# Reshaping a minibinder for dynein light chain

The target is dynein light chain from Tremellomycetes: MSSSGSTLLSPSEAKSGESGELVPLGGGGGAPVKAVIKNVDMSEEMQQRAVDTSSAALERYNVEKDIAMFVKREFDRLYGTTWHCVVGKNFGSFVTHETKNFIYFYLGPIAILLWKTS

The starting minibinder is: PKTIRDGKYTIIERRTREGLHAAIYRDTPRGLAPLAYLFAPLEDPDNPPEDEYYLDDDGEIIIVVR

However plausible, the structures and binding effects described here are computed predictions, not measurements.

## Strand 6 and the target helix

Trial 1 applies E50R/I62V/I63V to the starting binder. On its strand 6, I62 and I63 only graze target C85 and V87, respectively, while E50 on strand 5 has no lasting partner. The variant's predicted affinity increases greatly, making it the incumbent, the design that further swaps build on.

V62 now nestles against target helix residues A68, M69 and K72. V63 rests on target V86 and forms backbone hydrogen bonds with C85 and V87, while R50 remains unengaged. Smaller side chains may let strand 6 settle against the target's strand, though no single swap can take the credit.

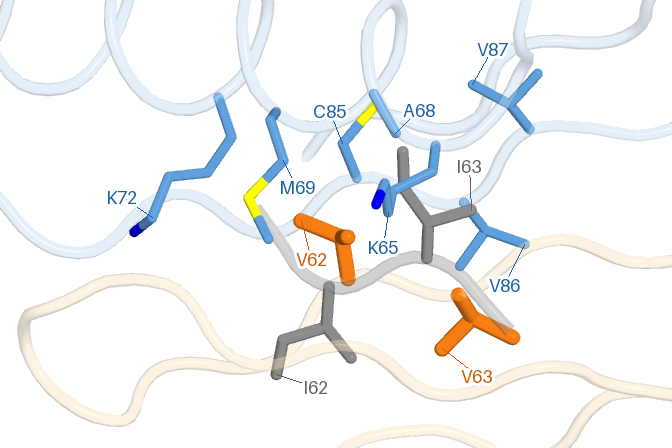
I62V and I63V near target A68, M69, K72 and C85 to V87, with old side chains gray, new ones orange and target residues blue. In every panel, a dashed line is a polar contact in that particular model; a bond that most other predictions lack is treated as absent in the text.

Trial 2 tries Y37E/V62Y/V63I, changing both new valines and strand 4's Y37, whose backbone pairs with target F94. The result is a predicted affinity loss. E37 keeps that pairing and Y62 still meets the helix, but I63 lacks the bond to target C85. A bulky tyrosine may lift strand 6, although the other swaps could contribute.

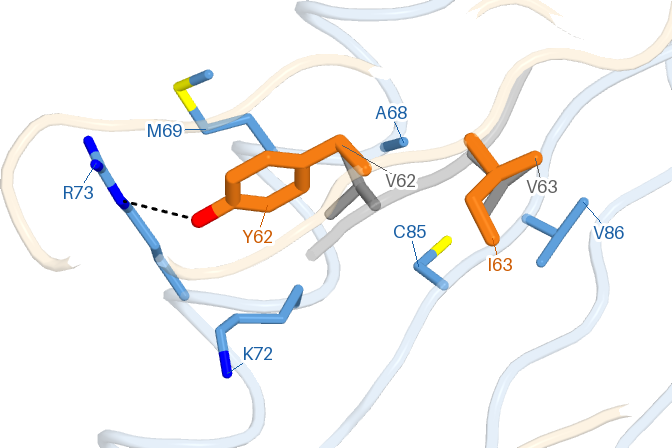
V62Y and V63I beside target A68, M69, K72, C85 and V86.

## The backbone pairings of strands 4 and 6

Trial 3 is F39A/V64A/V65F. Binder F39 touches target P11 and pairs with G92. Binder V64 lies against target E64 and K65, while binder V65 touches target F91 and pairs with V87 and K89. With these swaps, affinity will probably fall sharply. A39 loses target P11 and F65 loses the K89 bond, while A64 keeps its partners. Removing one ring and crowding in another may both be costly.

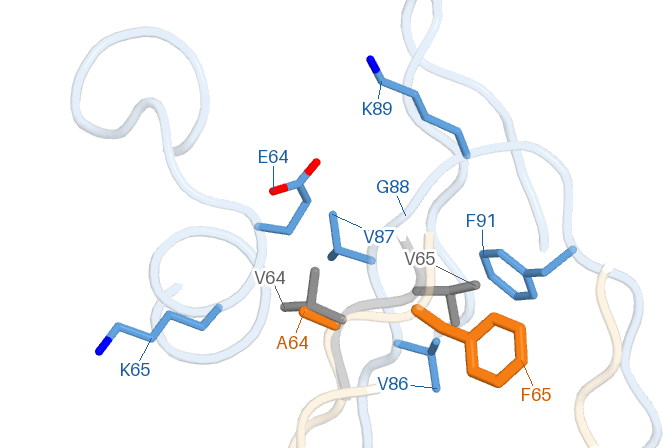
V65F and V64A among target E64, K65, V87, K89 and F91.

Trial 4 makes the lone swap F39P, at the residue facing target P11 and G92. Modelled affinity decreases steeply, and the binder can no longer be placed reliably. Proline lacks an amide hydrogen and restricts the backbone, so it probably disrupts strand pairing.

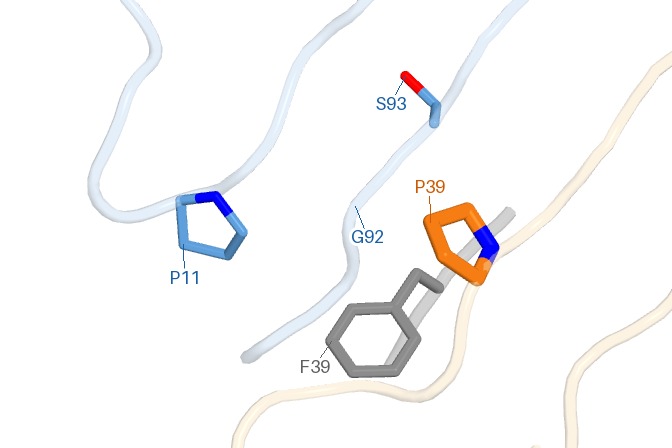
F39P with target P11, G92 and S93.

Trial 5 combines A36Q/A40P/V62I. Binder A36 sits against target W115, A40 brushes target N90, and V62 meets the helix. A large affinity loss is predicted. The modelled arrangement is too uncertain to reveal contacts, but glutamine crowding the tryptophan, proline distorting strand 4 and extra bulk at the helix are all possible causes.

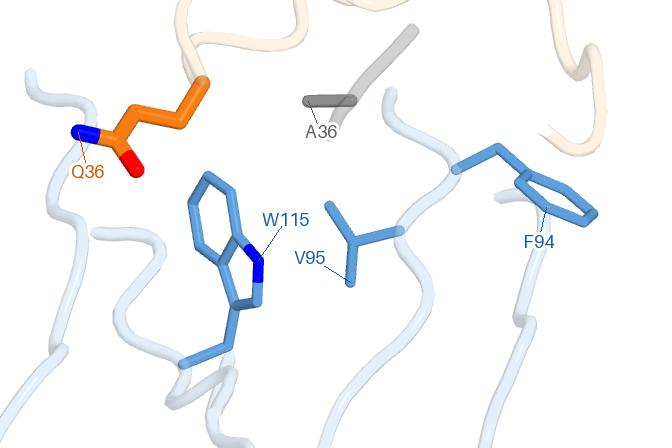
A36Q near target F94, V95 and W115, with the variant laid onto the incumbent's pose.

Trial 7 comes after a further triple swap: trial 6, F39H/V64L/R66N. Binder F39 and V64 rest on target P11 and on E64 and K65, respectively, and binder R66 forms a salt bridge with target E64. With this trio, affinity is expected to drop heavily. H39 leaves target P11, L64 leaves target K65, and N66 merely skims target K89. A new salt bridge from binder D56 to target K72 apparently cannot offset the lost packing and charge pair.

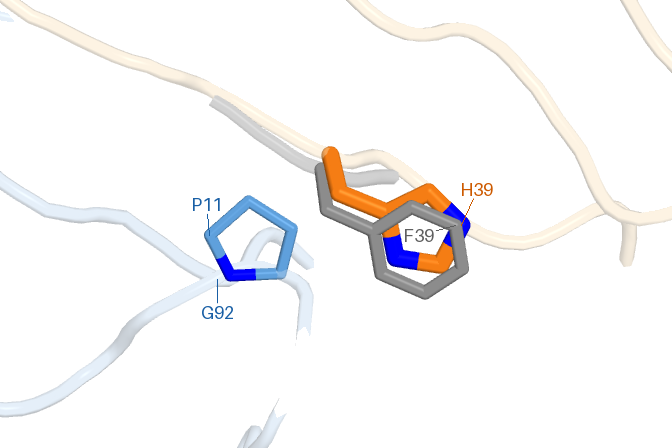
F39H beside target P11 and G92.

Trial 7 isolates V63I, at the valine that pairs with target C85 and V87 and leans on V86. Predicted affinity is essentially maintained, and the incumbent stays. Isoleucine, also β-branched and suited to strands, keeps all these contacts. This suggests that position 63 alone explains neither trial 1 nor trial 2.

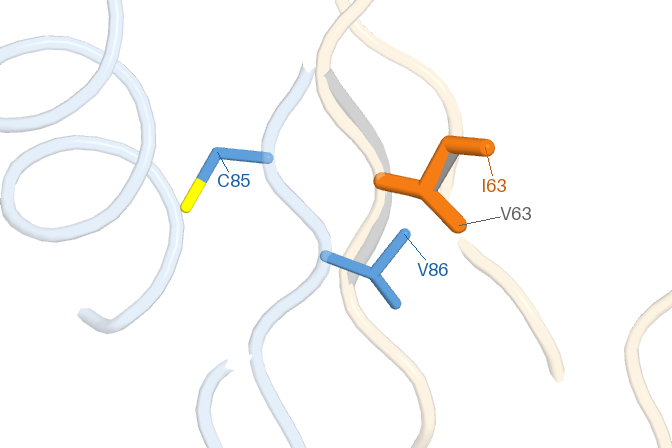
V63I against target C85 and V86.

## The rim of the interface

Trial 8 introduces A40G/P41Y/R66F. Binder A40 lightly meets target N90, P41 rests against target P11 and N90, and R66 bridges to target E64. The computed outcome is a large loss of affinity. Y41 gains a backbone bond to target N90 and contact with F91, but leaves P11. F66 lies on target E64 and K89, and binder R50 takes up a salt bridge to that glutamate. Glycine's flexibility or the missing R66 may outweigh these additions.

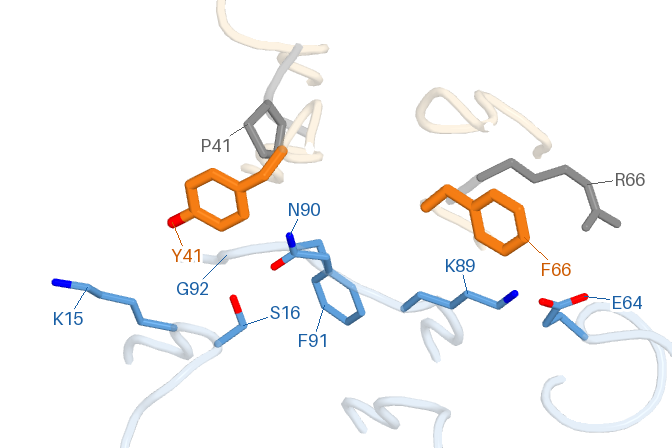
P41Y and R66F with target E64, K89, N90 and F91.

Trial 9 tests L35I/Y54H/E60D. Binder L35 contacts target H84 and W115, Y54 contacts target K65, and E60 contacts target K72 and T82. After these swaps, affinity will probably stay put, so they are not kept. All those contacts survive. I35 adds a backbone hydrogen bond to target W115, while D60 forms a salt bridge with target K72 but approaches the like-charged D76. Gains and repulsion may cancel.

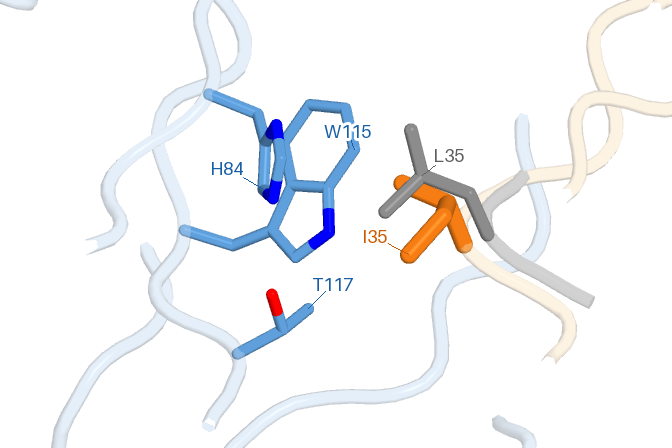
L35I near target H84, W115 and T117.

Trial 10 makes Y37I/V63I/R66E, where the old residues pair with target F94, pair with target C85 and V87, and bridge to target E64, respectively. The variant's modelled affinity decreases. The backbone bonds persist and I37 adds packing against target F94, but E66 puts a negative charge beside target E64. Since V63I alone is neutral, charge reversal is a likely cause, though Y37I may share the blame.

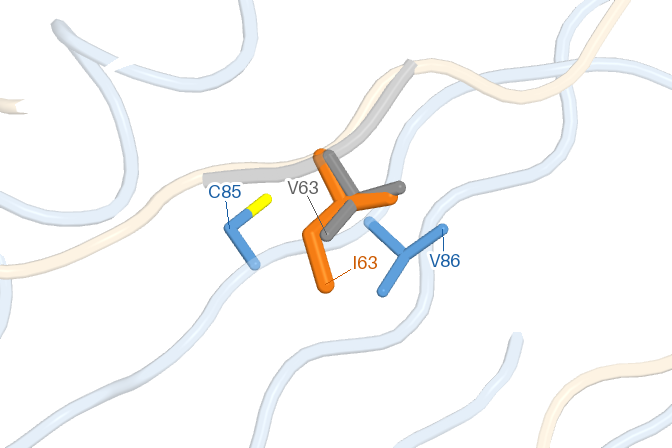
V63I alongside target C85 and V86.

## The helix contacts and strand 5

Trial 11 is Y37F/R50E/V62F. Binder Y37 pairs with target F94, R50 has no stable partner, and V62 fits against target A68, M69 and K72. The prediction is a severe affinity loss. F37 keeps its pairing and E50 stays unengaged, but F62 trades target K72 for K65, and binder E43 loses its hydrogen bond to target N90. As in trial 2, a ring may be too large at position 62, although the charge change at 50 could also matter.

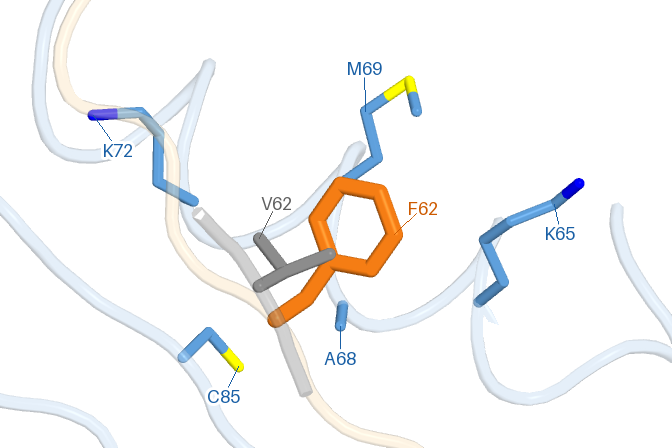
V62F among target K65, A68, M69 and K72.

Trial 12 applies V64F to the binder valine lying on target E64 and K65. With phenylalanine here, affinity will probably decrease greatly. The ring exchanges target K65 for V87, and neighboring binder V65 loses its backbone bond to target K89. The added bulk seems to pry the end of strand 6 loose.

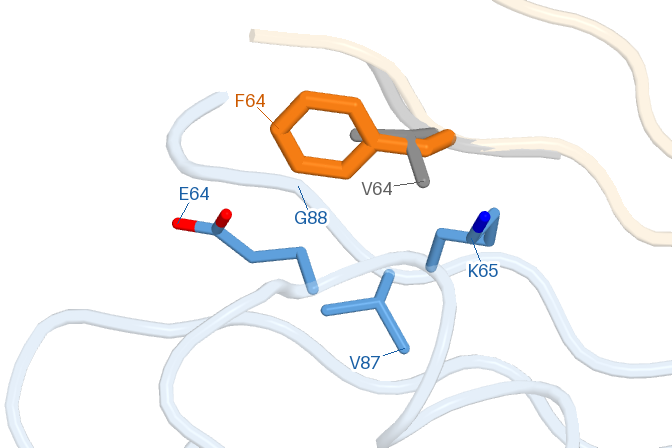
V64F with target E64, K65, V87 and G88.

Trial 13 tries D51M on strand 5, where the aspartate makes no persistent contact with the target. Predicted affinity increases, and this variant becomes the incumbent. Methionine finds no lasting partner either, so the contacts do not explain the gain. It suits strands better than aspartate does and might steady the binder's fold.

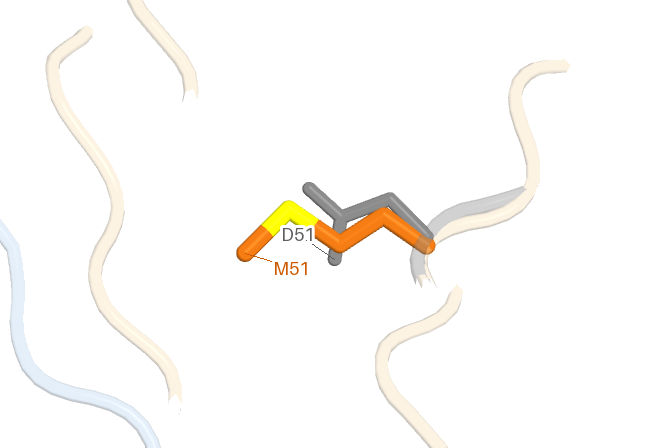
D51M, with no target residue near enough to be drawn.

## Side chains along strands 4 and 5

Trial 14 tests P41Y alone, replacing the proline that touches target P11 and N90. The variant reaches predicted affinity parity and is not adopted. Y41 gives up that packing for a backbone bond to target N90, perhaps an even trade. This points toward the other swaps as the source of trial 8's loss.

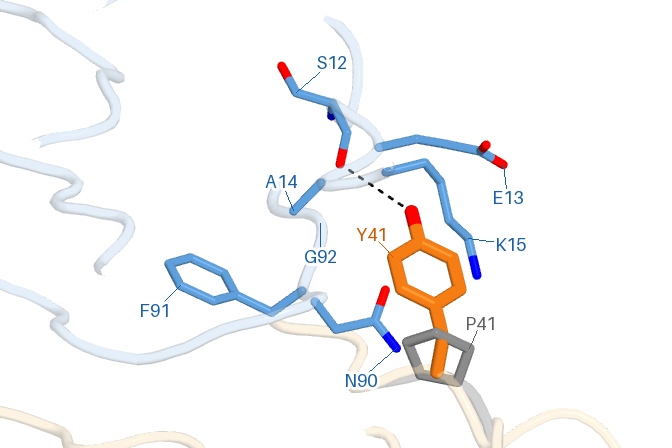
P41Y near target S12 to K15 and N90 to G92.

Trial 15 makes L38W, at a leucine seated on target V86 and S93. With tryptophan here, affinity is expected to fall steeply. W38 keeps those partners and also reaches target F91 and W115, but binder L35 shifts from W115 to target T117. The large ring probably displaces its neighbor, showing that wider contact need not mean a better fit.

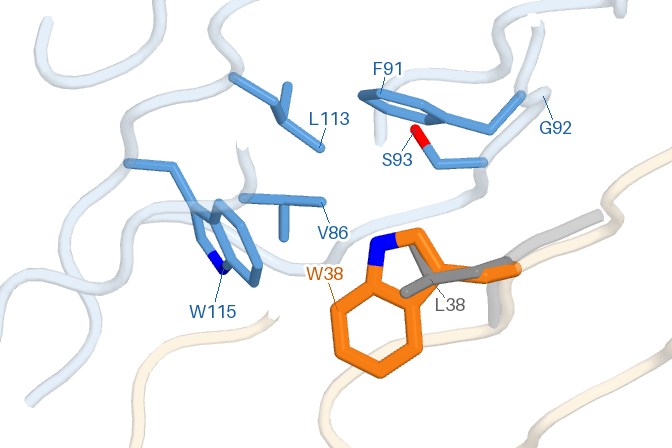
L38W among target V86, F91, S93 and W115.

Trial 16 applies Y54W to the tyrosine resting on target K65. Computed affinity is about unchanged, and the incumbent stands. W54 meets the same lysine, as histidine does in trial 9, so various flat rings seem able to cover its hydrocarbon stem.

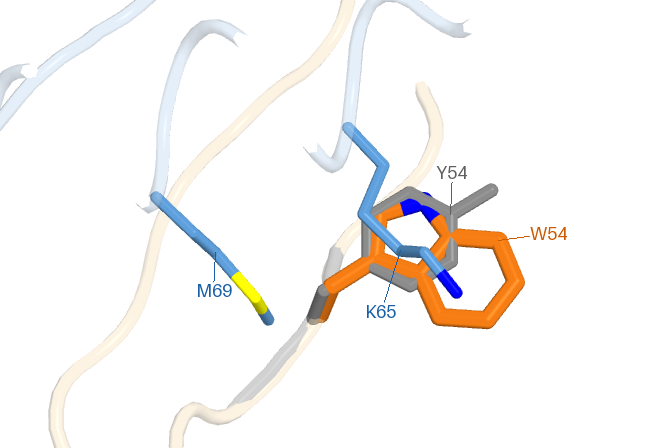
Y54W beside target K65 and M69.

## The whole interface

The best design overall carries E50R/D51M/I62V/I63V and is predicted to bind far better than the start: PKTIRDGKYTIIERRTREGLHAAIYRDTPRGLAPLAYLFAPLEDPDNPPRMEYYLDDDGEIVVVVR

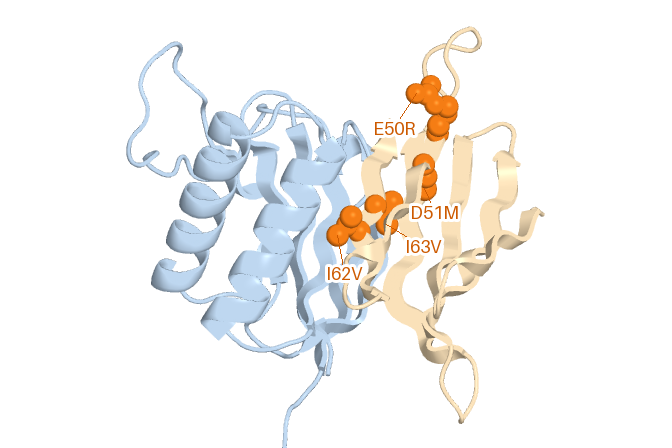
The final complex, with the target pale blue, the binder pale orange and side chains that differ from the start as orange spheres.

The predictions favor a binder that pairs backbones with the target along two strands: binder Y37 and F39 with target F94 and G92, and binder V63 and V65 with target C85, V87 and K89. They favor compact, β-branched side chains at binder positions 62 to 65, with valine throughout and isoleucine tolerated at 63. On strand 4, the preferred set is leucine or isoleucine at 35 and alanine at 36 against target W115, leucine at 38 against target V86, and phenylalanine at 39 against target P11.

At the rim, the predictions support arginine at binder position 66 opposite target E64, accept several rings at 54, and prefer methionine to aspartate at 51. They disfavor large rings at binder positions 38 and 64 and proline at 39. Less certainly, because the swaps come in groups, they also argue against rings at 62 and 65, proline or glycine at 40, and a negative charge at 66.